The binder covered a surface built from a helix, the loop that follows it and neighbouring strands, on an inosine/xanthosine triphosphatase from Calditrichota. This surface mixed aromatic and aliphatic side chains with polar and charged ones. The binder, a minibinder of 66 residues, met it mainly with its second helix and a loop near its C-terminus. Every structure and every verdict on binding here came from calculation rather than experiment.

Target sequence, possibly one domain of the enzyme: MPVKVGIATLNPVKIKAVKNAFSSVGEIFPATFPAPVIYDSLQVDSGVAAMPLTLAEMLQGARQRVFNYLSRLEADWVVGLEGGVFILNSPEQPRPVMLQNWVYVFNGQQGSYGSSAAMPLPRSFEKELYENGKELAEVIDRFSGKKDVRSNEGAFGVLSEGLYNRESAFTQAVINALLPLCNSKYKE

Starting binder sequence: MTKAEKAAAKLKELLRQAKAGFNEDMVIGQFAKVMARNAFEDLTPEGQALARQLKELFKDSISLPF

Here is the predicted structure of the unmutated complex.
Amino acid sequence: MPVKVGIATLNPVKIKAVKNAFSSVGEIFPATFPAPVIYDSLQVDSGVAAMPLTLAEMLQGARQRVFNYLSRLEADWVVGLEGGVFILNSPEQPRPVMLQNWVYVFNGQQGSYGSSAAMPLPRSFEKELYENGKELAEVIDRFSGKKDVRSNEGAFGVLSEGLYNRESAFTQAVINALLPLCNSKYKE
Amino acid sequence: MTKAEKAAAKLKELLRQAKAGFNEDMVIGQFAKVMARNAFEDLTPEGQALARQLKELFKDSISLPF
Repeated sequence: MPVKVGIATLNPVKIKAVKNAFSSVGEIFPATFPAPVIYDSLQVDSGVAAMPLTLAEMLQGARQRVFNYLSRLEADWVVGLEGGVFILNSPEQPRPVMLQNWVYVFNGQQGSYGSSAAMPLPRSFEKELYENGKELAEVIDRFSGKKDVRSNEGAFGVLSEGLYNRESAFTQAVINALLPLCNSKYKE
Repeated sequence: MTKAEKAAAKLKELLRQAKAGFNEDMVIGQFAKVMARNAFEDLTPEGQALARQLKELFKDSISLPF
């Protein structure tokens, strides 16, 4: 019987990130995946805004997607993914706005969260995102002078000048979410 | 037992587990699975009442579509 991984989105960048992460983790922790892995994707509601503006929204959306998936389809593993921003609660002003991806993974028994590294955004983005109601994709397109429709770069790729991108950030987040469920050293 | 009677028995056990302090995500996951396999309208009257109690219990944690 194959191991079925449900992916609670139809976004191609997120789907590829999940496949990359499960493939990599399965090579390192083969006992966790005793049969070949198959993937099944479904668009589901997140219960939060399209671009979360807080850590709590990202976590809530990622988790809600998993249980909305399970309310429609069966899987052995389900993955929910959210990208968003938050204001770093630092003592200095102005406070940085951070871009981060969050993932929730559920294996039928336990759930686990994982994230990408957080990347600071240009200070000019804060007003556009929080006061003017703009989505990050629109803000980054205006910043770069072009639509970012032909790549998986997103703001991660544009601002890092290609050192990494949106796909690799989501891959990192999925890997990090999987580790407590796969590595028995977490059960000490 | 009928399919609907099995679903009611499972929902009753899930409610007991939730009140006994079992892992919330495990209980919610099993609840979602029951509701994916059994349309709310096809549940027994007892099953419908139990599903409503579970939905109410978790209303601040998640929303489920039924």

The first candidate carried I62D. In the starting design, Ile62 lay in the binder's loop and rested against the target's Gln64 and Phe67. Predicted affinity was far lower, and the starting design remained the running best. The calculation could no longer place the binder with confidence, probably because a charged carboxylate is costly to bury against an aromatic ring.

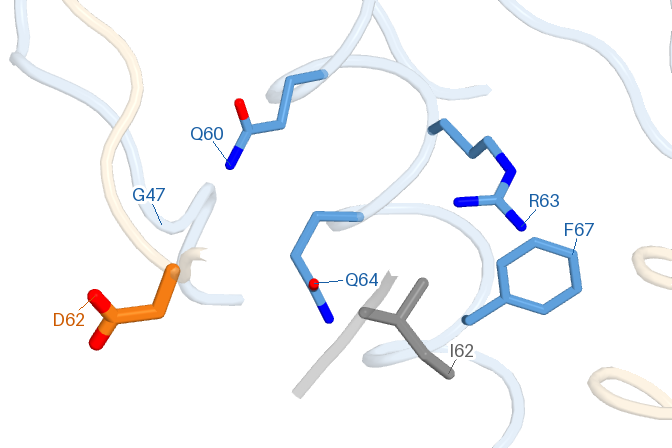
I62D overlaid on the earlier pose near target Arg63, Gln64 and Phe67, with the old side chain gray, the new one orange and target residues blue. Each close-up shows one of several predicted models, with close polar atoms joined by dashes; the text follows the consensus of the predictions, so the two can differ.

The change I28Y replaced an isoleucine in the binder's second helix that also leaned on the target's Phe67. It was strongly disfavored by the calculation. No reliable pose emerged, which suggested that the long, rigid ring of tyrosine could not reproduce the fit of isoleucine.

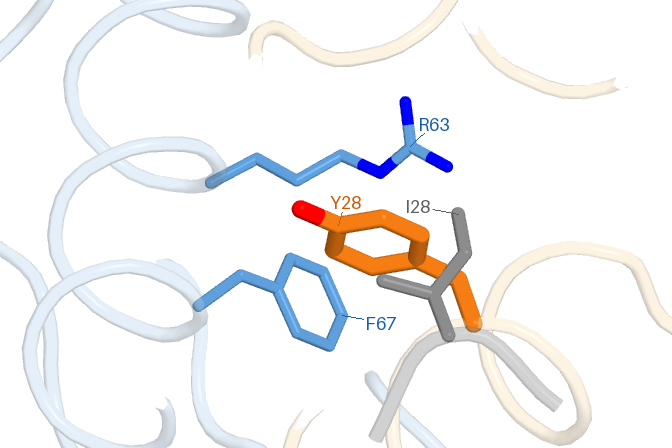
I28Y beside target Arg63 and Phe67.

The next candidate paired E24F with G29Y in the same helix. Glu24 had formed a salt bridge with the target's Arg63, while Gly29 only grazed the target's Phe67, Leu70 and Phe106. The pair came out far behind in the prediction, with no dependable pose. Loss of the salt bridge or crowding at the former glycine could each have been responsible.

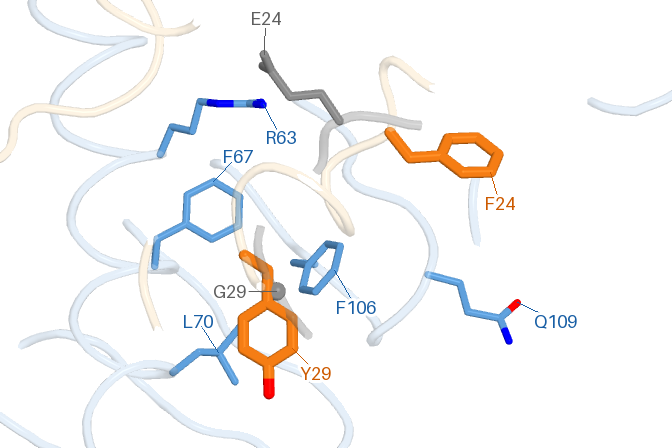
E24F and G29Y with target Arg63, Phe67, Leu70 and Phe106.

K33E reversed the charge of a helix residue that made only glancing contact with the target's Leu70. The candidate ranked much lower. Glu33 brushed Leu70 just as the lysine had, so the contacts did not explain the result. Repulsion from the target's nearby Glu74 was one possibility.

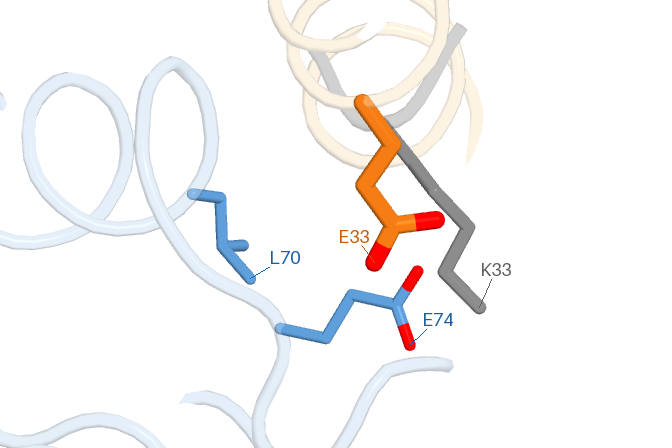
K33E near target Leu70 and Glu74.

R37K and S61F were then tried together. The binder's Arg37, in the helix, had a salt bridge with the target's Glu74, and its Ser61, in the loop, hydrogen-bonded to the target's Arg63, partly through backbone. Predicted affinity was higher, and this candidate became the running best. Lys37 kept the salt bridge and also packed against Glu74, while Phe61 lay against Arg63 in place of the hydrogen bonds.

The binder's Ser63 traded its backbone hydrogen bond with the target's Gln64 for a side-chain one and gained a backbone bond to Asn68. Binder Ile62 left Gln64, and binder Asn23 bonded to the backbone of the target's Gln109. The loop appeared to have settled differently, although neither change could be credited alone.

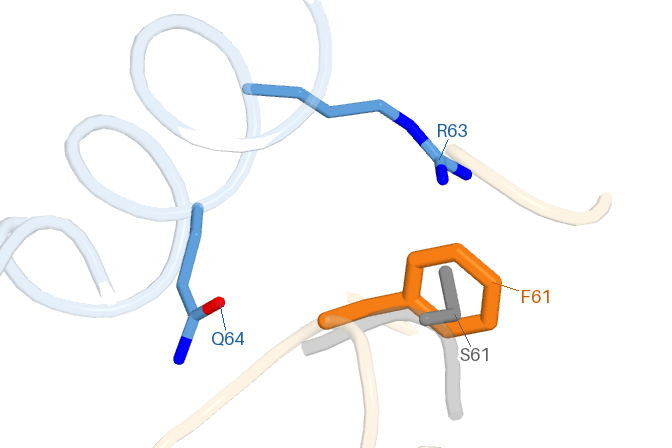
S61F with target Arg63 and Gln64, the old binder overlaid on the new pose.

The following candidate revisited both positions with K37R and F61H, replacing the lysine paired with the target's Glu74 and the phenylalanine lying on its Arg63. It came out ahead in the prediction and was carried forward. The restored Arg37 held the salt bridge, and His61 hydrogen-bonded to Arg63, though the binder's Asn23 lost its bond to Gln109.

The running best now differed from the start only by histidine in place of Ser61, so the gain over the start belonged to that residue. Histidine may have suited the site because it combines a flat ring with a nitrogen able to accept a hydrogen bond from arginine.

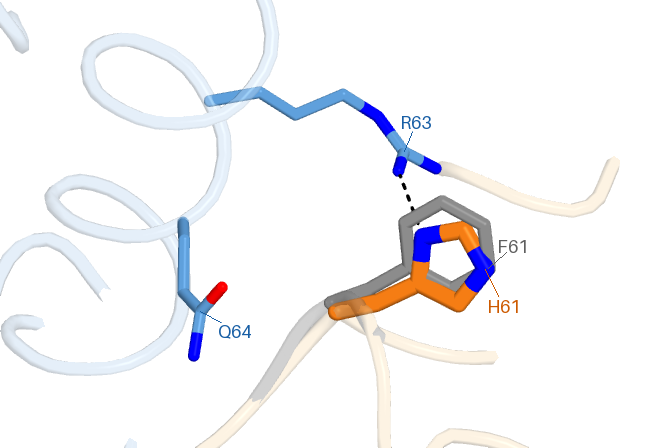
F61H beside target Arg63 and Gln64.

A36R lengthened a helix residue that sat against the target's Ser71 and Arg72. Predicted affinity was essentially unchanged, and the change was not kept. Arg36 retained those contacts, reached Leu73 and Glu74, and hydrogen-bonded to the backbone of Leu70, while the bond from binder Asn23 to Gln109 returned. The site evidently had room, but the cost of immobilizing a long, flexible side chain may have cancelled the added contact.

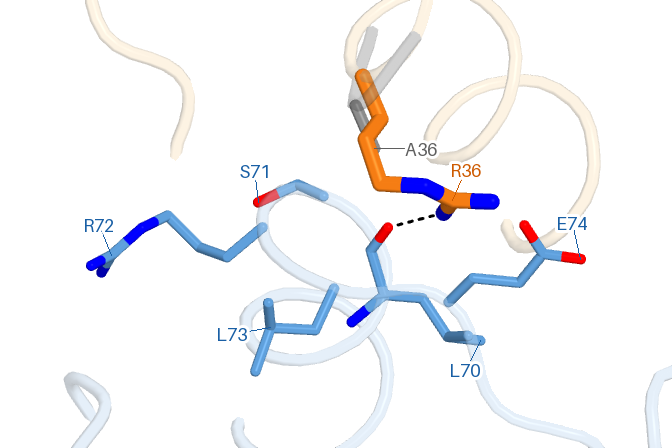
A36R along the target stretch from Leu70 to Glu74.

Another candidate combined I28V with M35E. The binder's Ile28 rested on the target's Phe67, and Met35, farther along the helix, scarcely reached Ser71. The calculation strongly disfavored the pair and found no convincing pose. Valine may have been too short to cover the ring, but the new charge at position 35 could equally have been at fault.

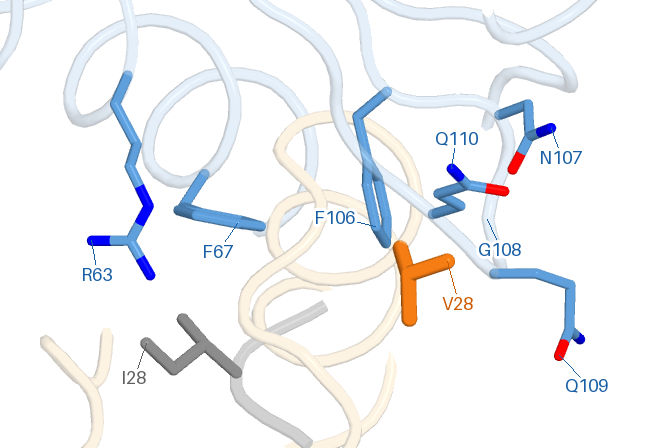
I28V overlaid on the earlier pose near target Arg63, Phe67 and Phe106.

D25N and I28G came next. The binder's Asp25 formed a salt bridge with the target's Arg63, hydrogen-bonded to Tyr104 and, like Ile28, touched Phe67. This candidate ranked far lower, and its position on the target was uncertain. Asparagine removed the charge needed for the salt bridge, while glycine removed a nonpolar side chain and tends to loosen helices. Their effects could not be separated.

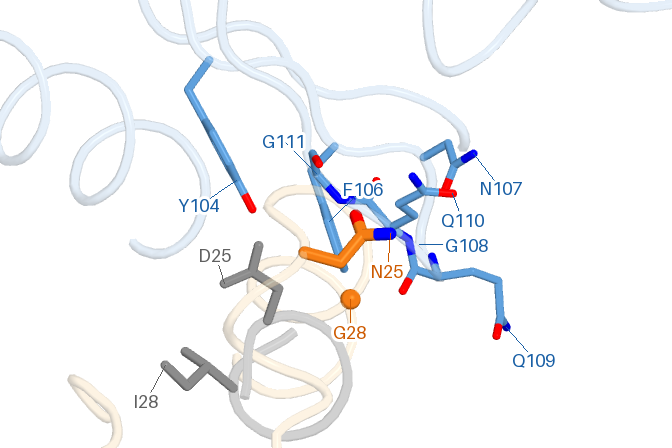
D25N and I28G overlaid on the earlier pose near target Tyr104, Phe106 and Gln109.

A32V enlarged the binder alanine that nestled against the target's Leu70 and Ser71. Predicted affinity was much lower. Val32 touched the same residues, but the binder's loop shifted. His61 now bonded to Arg63 only through backbone, and Ser63 lost its hydrogen bonds to Gln64 and Asn68. Extra bulk at this close approach probably displaced the binder, and new packing by its Met26 and Ile62 did not compensate.

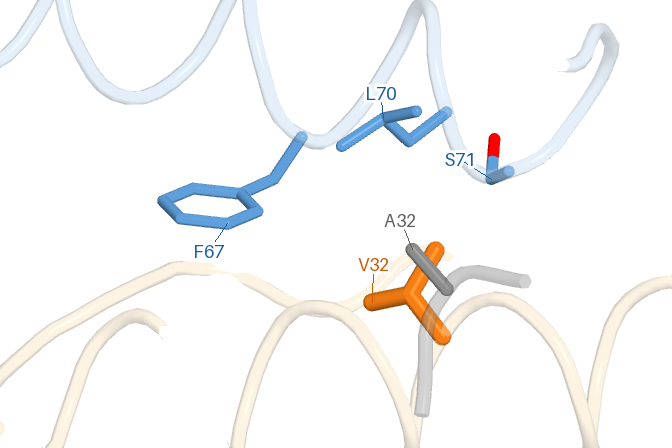
A32V with target Phe67, Leu70 and Ser71.

R37K was next combined with I62D, altering the binder's salt bridge to Glu74 and its loop contact with Phe67. The candidate fell far behind in the prediction and had no trustworthy pose. Lys37 had already been compatible with a gain, whereas Asp62 alone had upset the starting design, so the aspartate was the likelier cause.

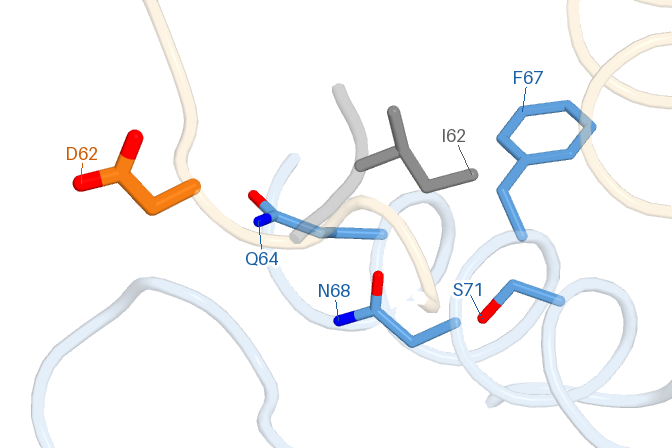
I62D overlaid on the earlier pose near target Gln64, Phe67, Asn68 and Ser71.

A36N returned to the binder alanine lying against the target's Ser71 and Arg72. It was favored by the calculation and became the running best. Asn36 kept both contacts, extended to Leu73 and hydrogen-bonded to Glu74. At the other end of the helix, the binder's Asn23 and Met26 engaged the target's Gln109.

Arginine at this position had also reached Leu73 and restored the Asn23 bond without any predicted gain. The advantage of asparagine therefore seemed to lie in bonding to Glu74 from a short side chain with little freedom to lose.

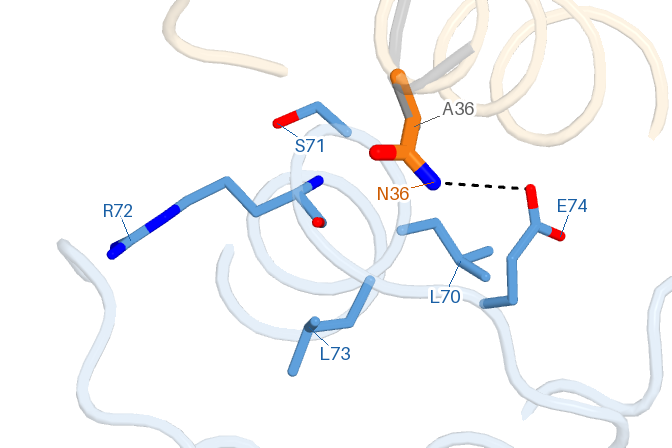
A36N along the target stretch from Leu70 to Glu74.

G29M was then paired with H61F. The binder's Gly29 lay just within reach of Phe67, Leu70 and Phe106, and His61 held its hydrogen bond to Arg63. The candidate ranked far lower and could not be placed reliably. Since Phe61 had been accommodated earlier, suspicion fell mainly on methionine crowding the space over the glycine.

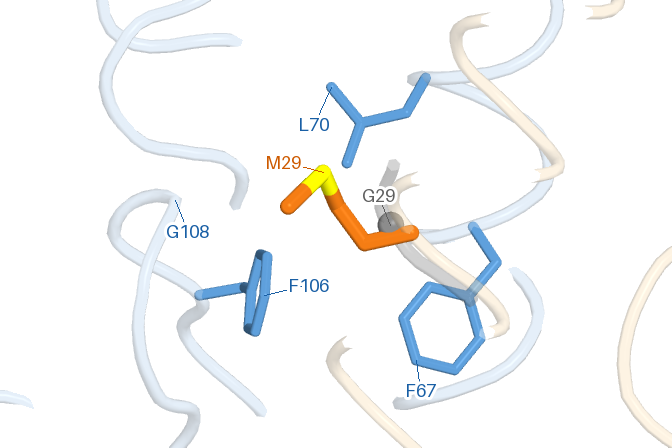
G29M facing target Phe67, Leu70 and Phe106.

A32L and L64A altered the binder's helix and loop together. Ala32 sat against the target's Leu70 and Ser71, and Leu64 lightly touched Ser71. Predicted affinity dropped sharply. Leu32 added contact with Phe67, while Ala64 made no lasting contact with the target. The binder's Asn36 slid from Ser71 and Arg72 toward Glu74 and the Leu70 backbone, and Asn23 lost Gln109. As with valine, bulk at position 32 seemed to shift the helix, though L64A may have contributed.

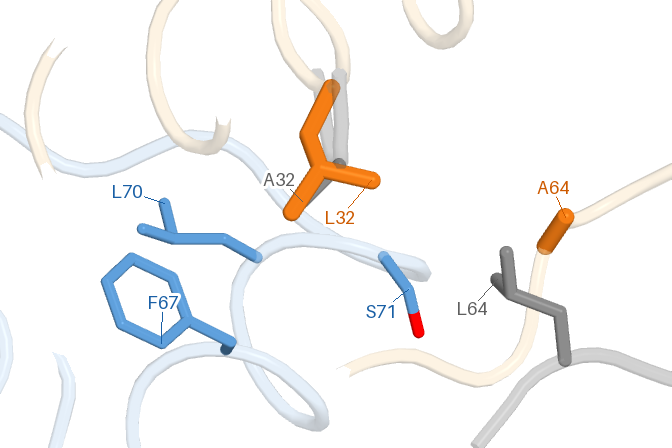
A32L and L64A with target Phe67, Leu70 and Ser71.

H61S put the original serine in place of the histidine bonded to the target's Arg63. It was heavily disfavored by the calculation. Ser61 still hydrogen-bonded to Arg63, but the binder's Ser63 reverted to a backbone bond with Gln64, and Leu64 moved onto Phe67. The hydrogen bonds from binder Asn36 to Glu74 and from Asn23 to Gln109 both disappeared. Histidine thus seemed to help position the whole binder in a way that serine's bonds to Arg63 did not.

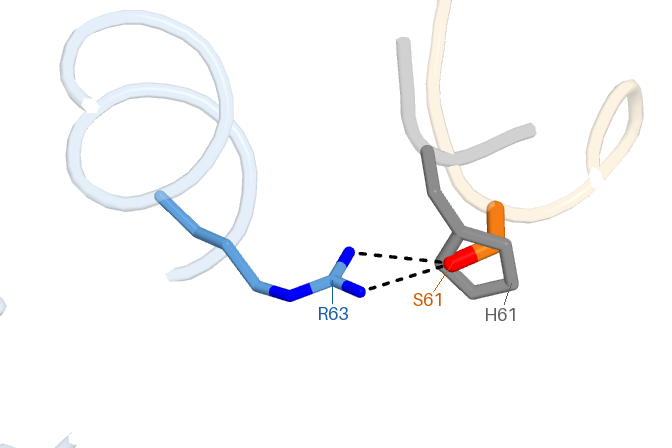
H61S beside target Arg63, the old binder overlaid on the new pose.

The combination of I28F and H61Y replaced the binder isoleucine on Phe67 and the histidine on Arg63. It came out far behind in the prediction, without a well-defined pose. The result echoed I28Y and suggested again that a ring fitted poorly at position 28, although Tyr61 was never tested alone.

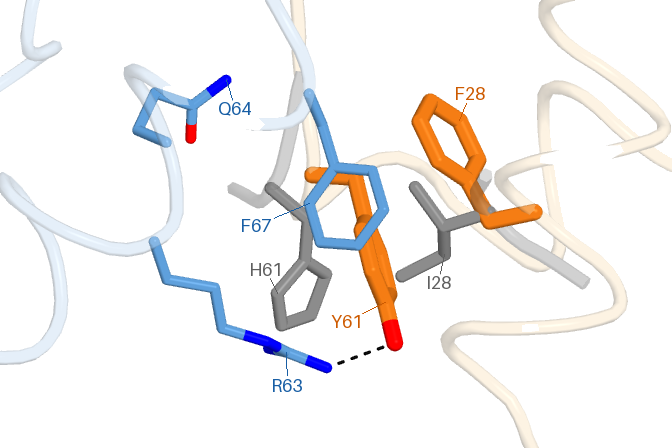
I28F and H61Y near target Arg63, Gln64 and Phe67.

G29V by itself added a side chain where the binder's glycine skimmed the target's Phe67, Leu70 and Phe106. Predicted affinity was far lower. Val29 packed against all of them, and the binder's Lys33 gained contacts with Leu70, Ser71 and Glu74. However, Ala32 lifted away from Leu70 and Ser71, and Asn36 left Arg72. Valine apparently acted as a wedge under the helix, consistent with the results for candidates containing tyrosine or methionine here.

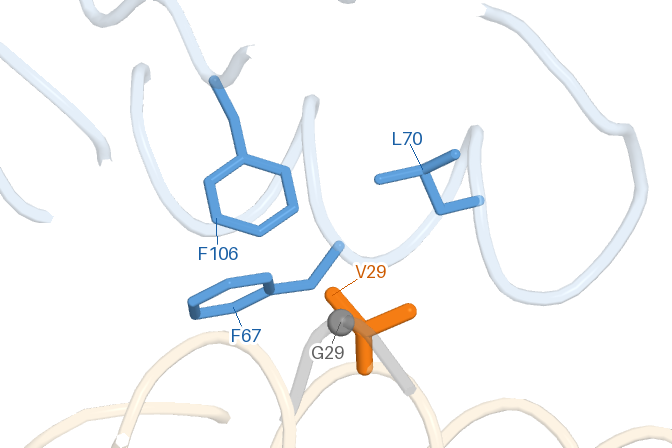
G29V facing target Phe67, Leu70 and Phe106.

The best design overall was the one produced by A36N. It differed from the start by A36N and S61H, ranked far higher in predicted affinity and had a confidently modelled interface.

Final binder sequence: MTKAEKAAAKLKELLRQAKAGFNEDMVIGQFAKVMNRNAFEDLTPEGQALARQLKELFKDHISLPF

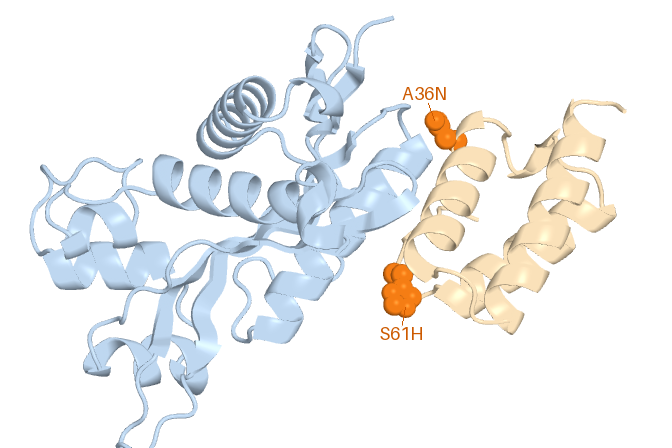
The final complex, with the target pale blue, the binder pale orange and side chains that differ from the start shown as orange spheres.

The predictions favored a binder that flanked the target's Phe67 with isoleucines at positions 28 and 62, and disfavored tyrosine at the former and aspartate at the latter. Where the helix passed close to Leu70, they favored glycine at 29 and alanine at 32. Larger residues there ranked lower even when they added contacts.

Around this nonpolar centre, the favored design answered the target's Arg63 with acidic residues at 24 and 25, although these were altered only alongside other changes, and with histidine at 61. Its Asp25 also bonded to Tyr104, and its Ser63 to Gln64 and Asn68. Near the target's Glu74, the calculation favored the short amide of asparagine at 36, accepted either arginine or lysine at 37, and disfavored a negative charge at 33. The predicted gains came from well-placed polar groups around a closely fitting core, and added bulk within that core was best avoided.